Designing an antibody against a transferrin-binding protein B barrel domain

An aspartate on one strand of the target takes hydrogen bonds from both chains of the starting antibody Fv. The target is a transferrin-binding protein B C-lobe/N-lobe beta barrel domain-containing protein from Rhodobacterales. Every structure and binding outcome here is a computer prediction, not a measurement.

Target: MNFIKTLIAGTGLFAVAACGGSNSGSDEFVVSSGVLEEVELPSGDDYAELPSVLKGLVNEFKDLNELNVATVTVPSGSADYSGVLGFGVDDDAYLSGDLAMTANFDDLTFNGTYSNITGQSDEGEALTVIGSVPVATTIRNNGDKVTFDGAAVGDVTLAGAAYRFDANIDGAFGGTDGEVALAQVSGNIYDYAEQEYEEIDGLAMLEQD

Starting Fv: VH: EVQLQQSGAELVKPGASVKLSCTASGFKFKKLYLHWVKQRPEQGLEWIGRIYLYNGNTKYDPKFQGKATITADTSSNSAYLQLSSLTSEDTAVYYCSRGLGNVGLDYWGQGTLVTVSA VL: DIQMTQSPSSLSASLGGKVTITCKASQDIRDILAWYQHKPGKGPRLLIHYATLLQPGIPSRFSGSGSGRDYSFSISNLEPEDIATYYCLQSYLNWTFGGGTKLEIK

In silico complex, binder last:
């Protein structure tokens, strides 16, 4: 599963048909407008191979991204957000869980916890996940959007084995007052037993409580 | 087997620019970060910046903003550090390194010496 | 900007002995800290990541500890190949090396 390819210049493709389904095979579908620009989402065969929970995530992420304007003015005060982070681990597994985060727009922080993580092997077998991961990001105004970037780093147990989740979070706020937050997720998961890293990519979406 | 091979030493004049290269073998540039690190003579290590090779996103330490430009070319498995408006403060060894998420710089190049001399 | 204070700047110790190096951050860095060995003519070598986790292939006589703002790195049973300069690196939100510790063995 590959979520990210940047076709810089900020304008990539015009609003391609969101239901672009005409692409077959190794499909990634570029969304060039909305809260995040140049986001590649799975489509065609790549989408069809996703487990139901990640199909749901992709669909809701696309809707939130397209239906909201980018937030261009940093809000004031603080707000709580709830949402979901879902990701694939190379070719081996798919995971998703809950995000609970608090934006402090006066301090420019957007921090929280990734928890209640569940997983599924690429063959459809449920994977037991134990643990939660702290999330820390900084809010920025990059001239035309209110963005956030940071990390989710922490240990989890996946199918009885110890792993370190180490993800970069790169996102933006949407809506006039930052009602939604959307992010691309990249990085790795470290297998302590095998002493190996596996690459991850995914999406996060949150709505203000 | 995993290696980052850096370009050779540079002797350059003040005010010029230089472009250093770092070529990977034993893995592909895709979903990983490449970092550049500076070490002046008898000084410590300084982080310059990084590039996410999958999408080209860069991040820089503020003191190198405008001084350094990091790029990559996945077709040649190479990354580049360009330094502009060179001064004697830029005389240093420059390392490239592979990043593992937010913490690990686990493979390092051998370093490239840049000497800025009138 | 997170500042890192690494102490001491140099050390001298005997073979078979033990040394300890510290790094202090200006704010909580959530254990997102690594330790490196650097020898002249080579790139730095990652020893420890996430404050306490030994990188594969690194001997267990190297260790890391600490949390929050205060971190320590130790080498026990010092060997001649341990002559090097050692650095911490914090990477919570931004990236900052400590000033380094030059280790000599007498």
């Amino acid at each position: 599963m590959n979520f990210i390819k940047t076709l810089i210049a900020g304008t990539g493709l015009f609003a391609v048909a969101a239901c672009g389904g005409s692409n077959s095979g190794s499909d990634e579908f570029v969304v060039s407008s909305g809260v995040l620009e140049e986001v590649e989402l799975p489509s065609g065969d790549d989408y069809a191979e996703l487990p139901s929970v990640l199909k749901g995530l992709v669909n809701e992420f696309k809707d939130l991204n397209e239906l909201n304007v980018a937030t261009v003015t940093v809000p004031s005060g603080s707000a709580d957000y709830s949402g979901v982070l879902g990701f694939g681990v190379d070719d081996d597994a798919y995971l998703s869980g809950d995000l609970a985060m608090t934006a402090n727009f006066d301090d420019l922080t957007f921090n929280g916890t990734y928890s209640n993580i569940t997983g599924q092997s690429d063959e459809g077998e449920a994977l037991t996940v134990i643990g939660s991961v702290p999330v820390a990001t900084t809010i920025r105004n990059n001239g035309d959007k209110v963005t956030f970037d940071g990390a989710a780093v922490g240990d989890v147990t996946l199918a009885g084995a110890a792993y370190r989740f180490d993800a970069n979070i790169d996102g933006a706020f949407g809506g006039t007052d930052g009602e939604v937050a959307l992010a691309q997720v990249s990085g790795n998961i470290y297998d302590y037993a095998e002493q190996e890293y596996e690459e991850i990519d995914g999406l996060a979406m949150l709505e203000q409580d | 087997e995993v290696q980052l091979q850096q370009s050779g030493a540079e002797l350059v004049k003040p005010g010029a620019s230089v472009k250093l290269s770092c070529t990977a073998s034993g893995f592909k540039f895709k979903k990983l970060y490449l970092h550049w690190v500076k070490q002046r003579p008898e000084q410590g290590l300084e982080w310059i910046g990084r590039i996410y090779l999958y999408n080209g996103n860069t991040k820089y330490d503020p003191k190198f903003q405008g001084k350094a430009t990091i790029t990559a070319d996945t077709s040649s498995n190479s990354a580049y550090l360009q330094l502009s408006s060179l001064t004697s403060e830029d005389t240093a060894v420059y390392y490239c390194s592979r990043g593992l998420g937010n913490v690990g710089l686990d493979y390092w190049g051998q370093g490239t010496l840049v000497t800025v001399s009138a | 900007d997170i500042q890192m204070t690494q102490s001491p700047s140099s050390l001298s110790a005997s073979l078979g002995g033990k040394v300890t190096i510290t790094c202090k951050a200006s704010q909580d860095i959530r254990d997102i800290l690594a330790w490196y060995q650097h020898k002249p003519g080579k790139g730095p070598r990652l020893l420890i990541h996430y404050a306490t986790l030994l990188q594969p292939g690194i001997p267990s006589r190297f260790s890391g500890s600490g949390s929050g703002r205060d971190y320590s790195f130790s080498i026990s049973n010092l060997e001649p190949e341990d002559i090097a300069t050692y650095y911490c690196l914090q990477s919570y939100l931004n990236w900052t090396f400590g000033g380094g510790t030059k280790l000599e063995i007498k």

That aspartate is D166. Binder residues are labelled heavy or light and numbered sequentially along each chain; all other residues belong to the target. Each mutant is compared with the parent, the best design so far.

1. Q: Heavy Y54 in CDR-H2 packs against I4 and hydrogen-bonds to its backbone, while heavy G101 in CDR-H3 grazes D166, N168 and N188. What follows from Y to T at position 54 with G to R at position 101? A: The mutant ranks far lower and has no reliable pose. Arginine may crowd the strands, or threonine may be too short; the pair cannot distinguish these.

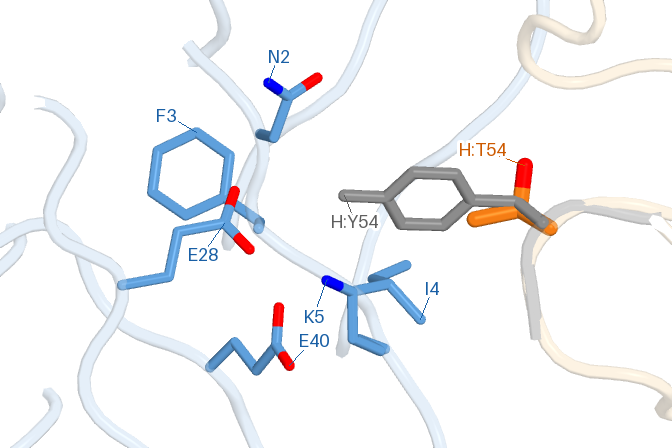
Heavy Y to T at position 54, laid onto the parent's pose near I4 and E40, with the old side chain gray, the new orange and target residues blue. Each close-up shows one of several predicted models, with close polar atoms joined by dashes; a bond that most other predictions lack is treated as absent in the text.

2. Q: Light R30 in CDR-L1 has no lasting target contact. How does R to Y at position 30 fare? A: Predicted binding is weaker, and the pose becomes uncertain. The contacts do not explain this.

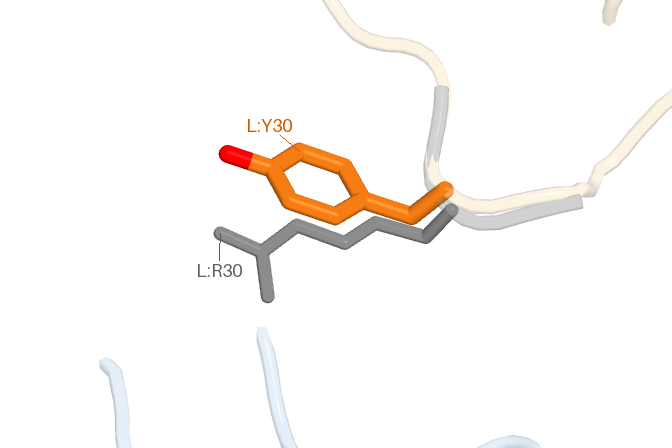
Light R to Y at position 30, laid onto the parent's pose, with no target residue close enough to draw.

3. Q: Heavy Y33 in CDR-H1 hydrogen-bonds to N168 and S186, and heavy N102 in CDR-H3 to D166 and N168. What about Y to N at position 33 with N to L at position 102? A: The pair is computed to be unfavorable, leaving no dependable pose. Both partners of N168 change, and a shorter side chain and a nonpolar one probably serve this polar patch poorly.

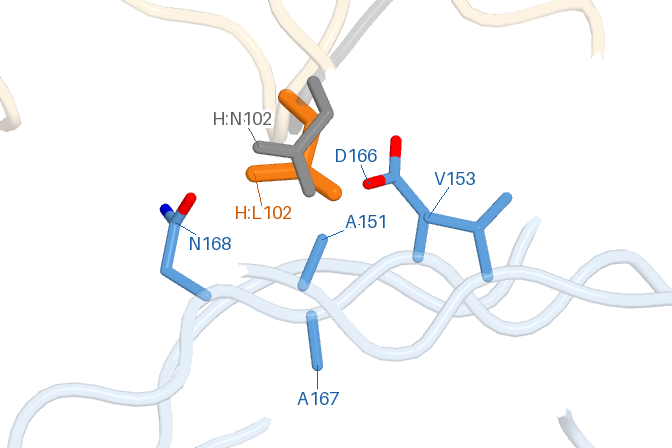
Heavy N to L at position 102, with A151, V153, D166, A167 and N168.

4. Q: Heavy K59 in CDR-H2 forms a salt bridge with D149. What does K to H at position 59 do? A: It brings a large predicted gain and becomes the parent. Heavy H59 packs on D149 in a shifted pose, where heavy F29 meets E199, heavy Y54 bonds to the E40 backbone and heavy Y33 loses its bond to S186. The compact ring may allow a better overall fit than lysine does.

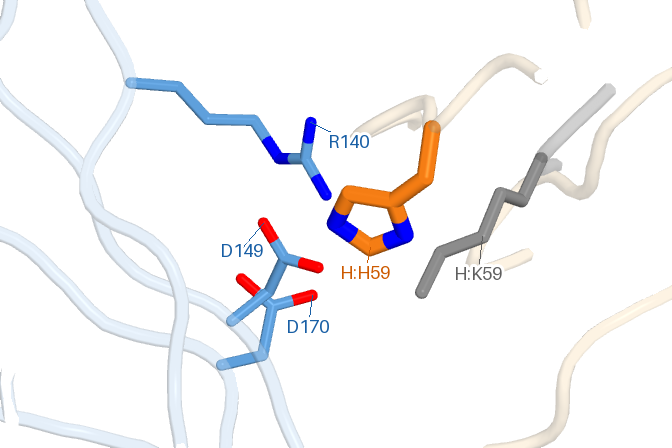
Heavy K to H at position 59, with R140, D149 and D170.

5. Q: Heavy N57 in CDR-H2 brushes D170, and heavy G101 lies lightly against D166, N168, G187 and N188. What comes of N to Y at position 57 with G to P at position 101? A: Predicted binding is much weaker, with no trustworthy pose. Both replacements of heavy G101 accompany large losses, suggesting a need for glycine's small size or flexibility, though neither is tested alone.

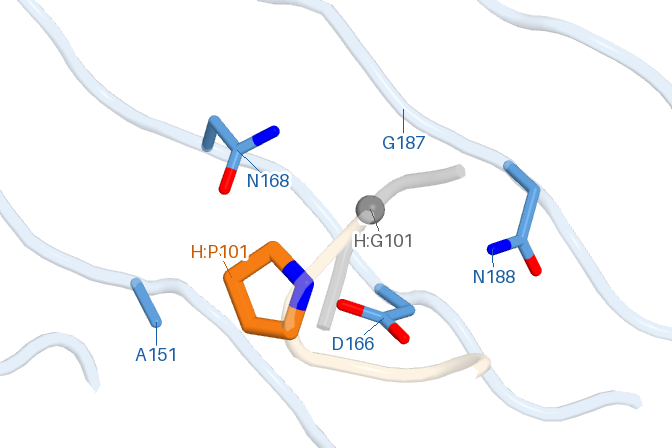
Heavy G to P at position 101, laid onto the parent's pose near D166, N168 and N188.

6. Q: Heavy Y54 now contacts E40, and heavy N102 packs on V153 and bonds to D166, A167 and N168. How do Y to F at position 54 and N to R at position 102 compare? A: The mutant ranks higher and both edits carry forward. Heavy F54 only skims E40. Heavy R102 lies across G150, A151 and V153, bonding to N168 and, through its backbone, D166. The pose shifts, and heavy R50 gains a salt bridge with D170. Arginine's mix of reach and polarity may suit this patch, but neither edit is isolated.

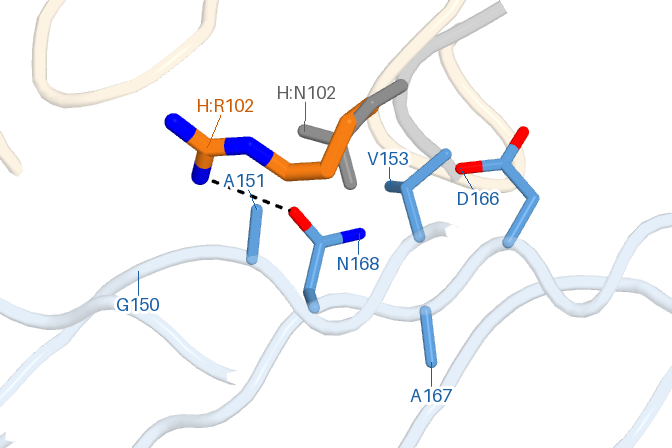
Heavy N to R at position 102, with G150, A151, V153, D166, A167 and N168.

7. Q: Light R30 now rests on P134. What does R to Y at position 30 do here? A: It is predicted to destabilize the complex greatly. Light Y30 finds no stable contact, and the shifted pose loses a bond from light H49 to R164. A rigid ring may fit this edge less well than flexible arginine.

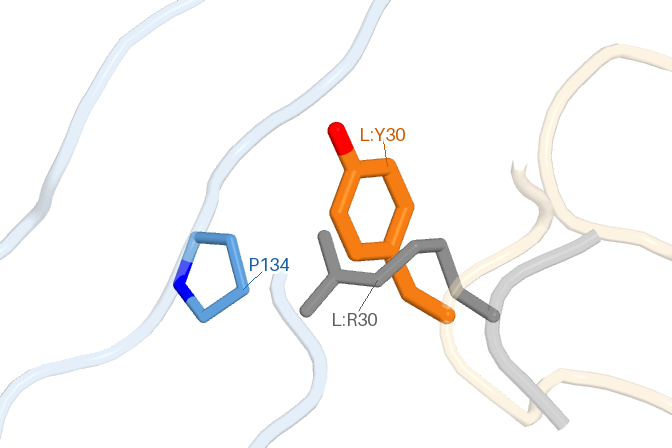
Light R to Y at position 30, with P134.

8. Q: In CDR-L1, light R30 packs on P134 and light I32 on V153. What if R to Y at position 30 joins I to Q at position 32? A: The result is a large predicted loss. Light Q32 still meets V153, but light Y30 is disengaged. New bonds in the shifted pose, including light Y50 to D166, apparently fail to offset losing heavy R50 to D170 and light H49 to R164.

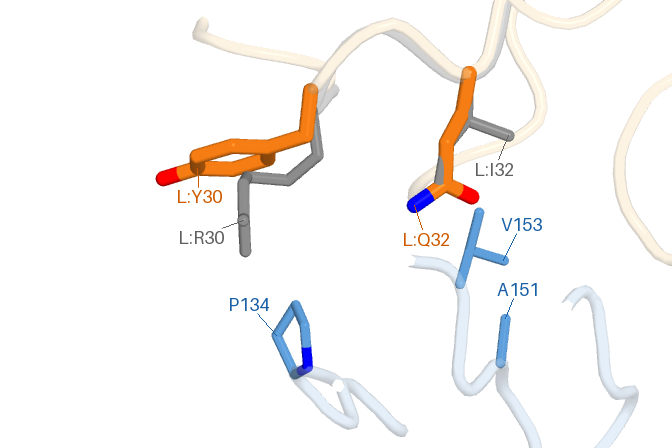
Light R to Y at position 30 and I to Q at position 32, with P134, A151 and V153.

9. Q: Heavy G104 in CDR-H3 makes no persistent target contact. What is the effect of G to A at position 104? A: The mutant ranks far lower. Heavy A104 touches Y197, but the pose moves, parting heavy R50 from D170 and heavy R102 from V153. Even a methyl group may disturb this loop's fit.

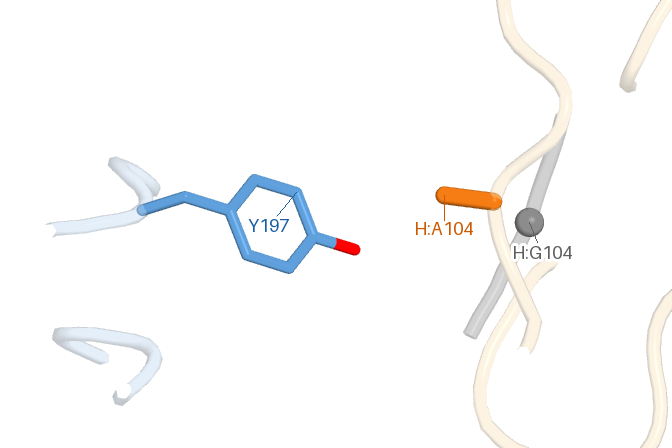
Heavy G to A at position 104 near Y197, with the parent laid onto the new pose.

10. Q: Light I32 packs on V153. How does I to Q at position 32 do alone? A: It is computed to be strongly unfavorable. Light Q32 merely brushes A136, A151 and V153, and as the pose shifts, heavy R102 loses its V153 packing and N168 bond. In this parent, glutamine seems to give up nonpolar packing without earning hydrogen bonds.

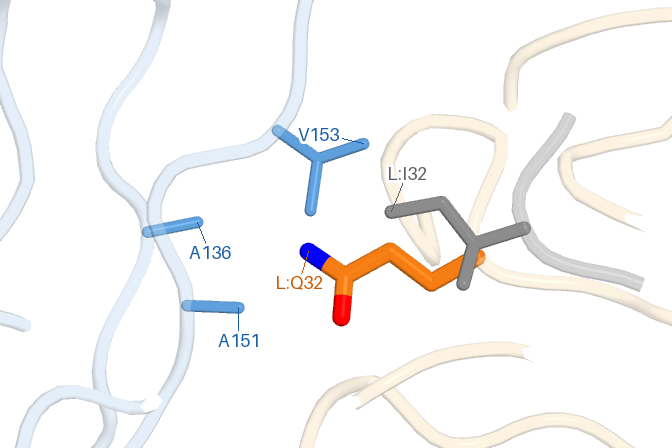
Light I to Q at position 32, with A136, A151 and V153.

11. Q: Heavy F29 in CDR-H1 now has no regular partner, and heavy V103 in CDR-H3 packs on V153 and D166. What about F to K at position 29 with V to D at position 103? A: Predicted binding is stronger, making this the parent. In a shifted pose, heavy K29 forms a salt bridge with D90 and packs on E199. Heavy D103 bonds to Y197 and, through its backbone, D166, despite their like charges. Lysine plausibly suits the acidic surroundings, though the credit cannot be divided.

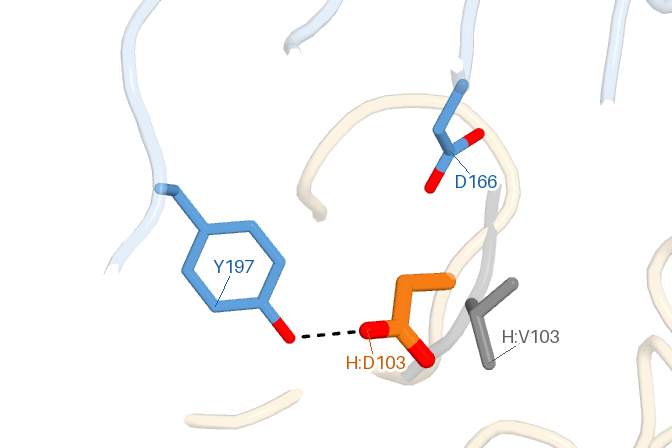
Heavy V to D at position 103 near D166 and Y197, with the parent laid onto the new pose.

12. Q: Light Y50 in CDR-L2 packs on R164, D166 and Y190 and hydrogen-bonds to D166; light L93 in CDR-L3 packs on A136. What follows from Y to F at position 50 with L to I at position 93? A: The ranking is essentially unchanged, so the parent stays. Light F50 still covers R164 and D166, and light I93 keeps A136. The hydroxyl seems dispensable, unless the edits offset each other.

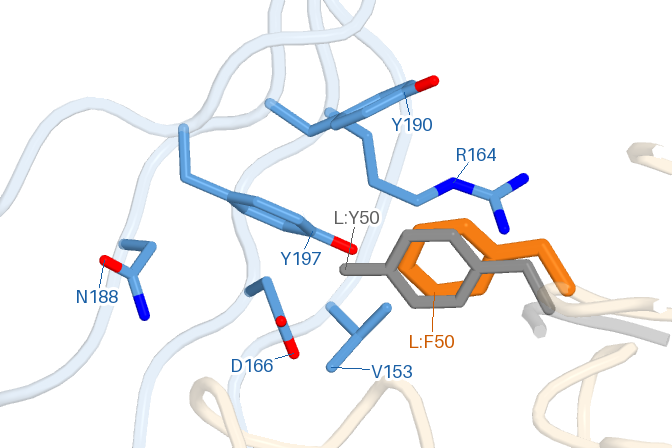
Light Y to F at position 50, with R164, D166, Y190 and Y197.

13. Q: Light R30 still packs on P134. How does R to Y at position 30 fare in this parent? A: Again the predicted loss is large. Light Y30 makes no lasting contact, and the shifted pose breaks bonds from heavy Y52 to D201 and heavy H59 to D170. Since tyrosine also loses when arginine has no steady contact, loop shape or charge may matter beyond P134 packing.

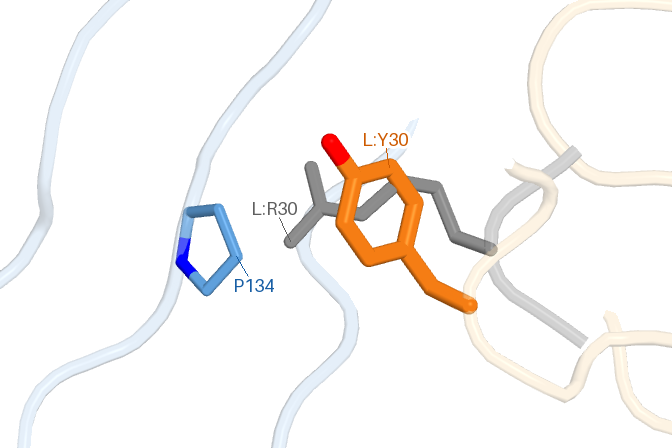
Light R to Y at position 30, beside P134.

14. Q: Light L54 in CDR-L2 grazes Q195. What does L to I at position 54 change? A: Predicted binding stays about level, and the edit is dropped. Light I54 has no steady partner, so the position is probably peripheral.

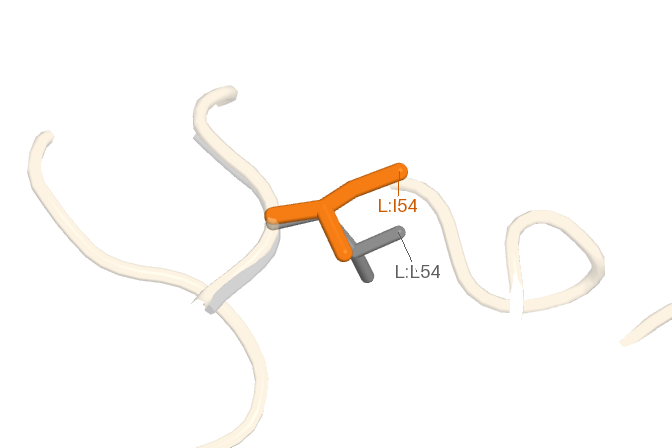
Light L to I at position 54, with no target residue near enough to show.

15. Q: Light I32 packs on V153, and light Y50 contacts R164 and Y190 and bonds to D166. What about I to Q at position 32 with Y to F at position 50? A: The pair is predicted to stabilize the complex and is kept. Light Q32 retains V153 and hydrogen-bonds to R164 and D166, while light F50 adds Y197 packing. Removing the hydroxyl may free D166 for glutamine, unlike in mutants 8 and 10, although the heavy chain has also changed since then.

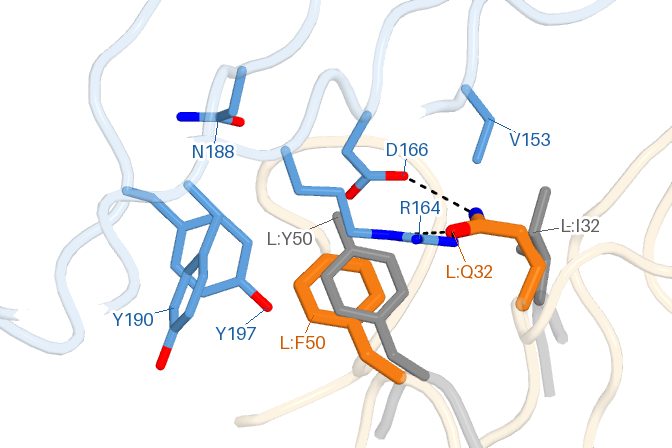
Light I to Q at position 32 and Y to F at position 50, with V153, R164, D166, Y190 and Y197.

16. Q: Light F50 packs on R164, D166, Y190 and Y197, and light L93 on A136. What comes of F to Y at position 50 with L to I at position 93? A: The mutant ranks far lower. Light Y50 bonds to D166 but leaves Y197, light I93 keeps A136, and heavy K30 and heavy K31 lose backbone bonds to E199. The hydroxyl may compete with light Q32, though a cost from isoleucine is not excluded.

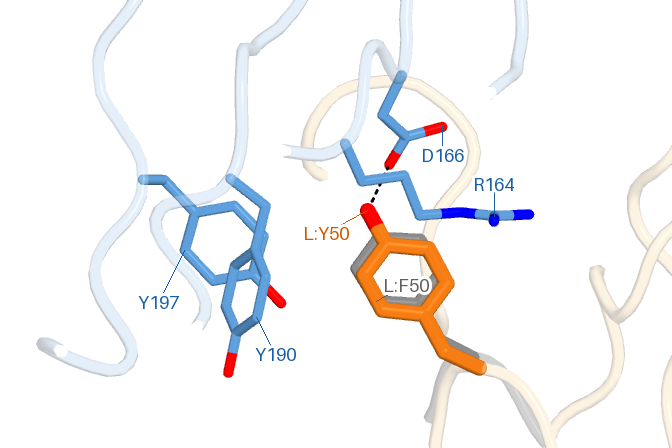
Light F to Y at position 50, with R164, D166, Y190 and Y197.

Mutant 15 is the best overall, ranking far higher than the start with a confidently predicted interface. It carries heavy K29, F54, H59, R102 and D103, and light Q32 and F50.

Final Fv: VH: EVQLQQSGAELVKPGASVKLSCTASGFKKKKLYLHWVKQRPEQGLEWIGRIYLFNGNTHYDPKFQGKATITADTSSNSAYLQLSSLTSEDTAVYYCSRGLGRDGLDYWGQGTLVTVSA VL: DIQMTQSPSSLSASLGGKVTITCKASQDIRDQLAWYQHKPGKGPRLLIHFATLLQPGIPSRFSGSGSGRDYSFSISNLEPEDIATYYCLQSYLNWTFGGGTKLEIK

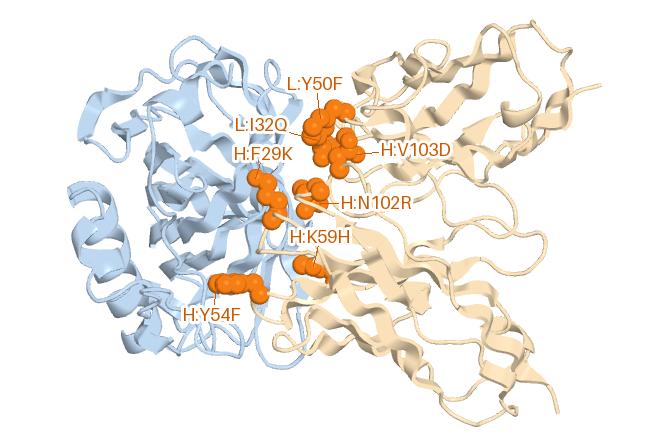
The final complex, with the target pale blue, the binder pale orange and side chains that differ from the start as orange spheres.

The predictions favor hydrogen bonding around D166 and N168, supplied by heavy Y33, heavy R50, heavy R102, light Q32 and the CDR-H3 backbone. They favor lysines at heavy 29 and 31 facing acidic D90, E199 and D201, but histidine over lysine at heavy 59 beside D149 and D170. Rings at light 49 and 50 cover Y190 and Y197, with phenylalanine preferred at 50 when light 32 is glutamine. Light Y92 and light L93 supply packing on A136.

The predictions argue against tyrosine at light 30, glutamine at light 32 alongside light Y50, and alanine in place of heavy G104. On the weaker evidence of paired edits, they also favor keeping heavy G101 and heavy Y33 and avoiding leucine at heavy 102.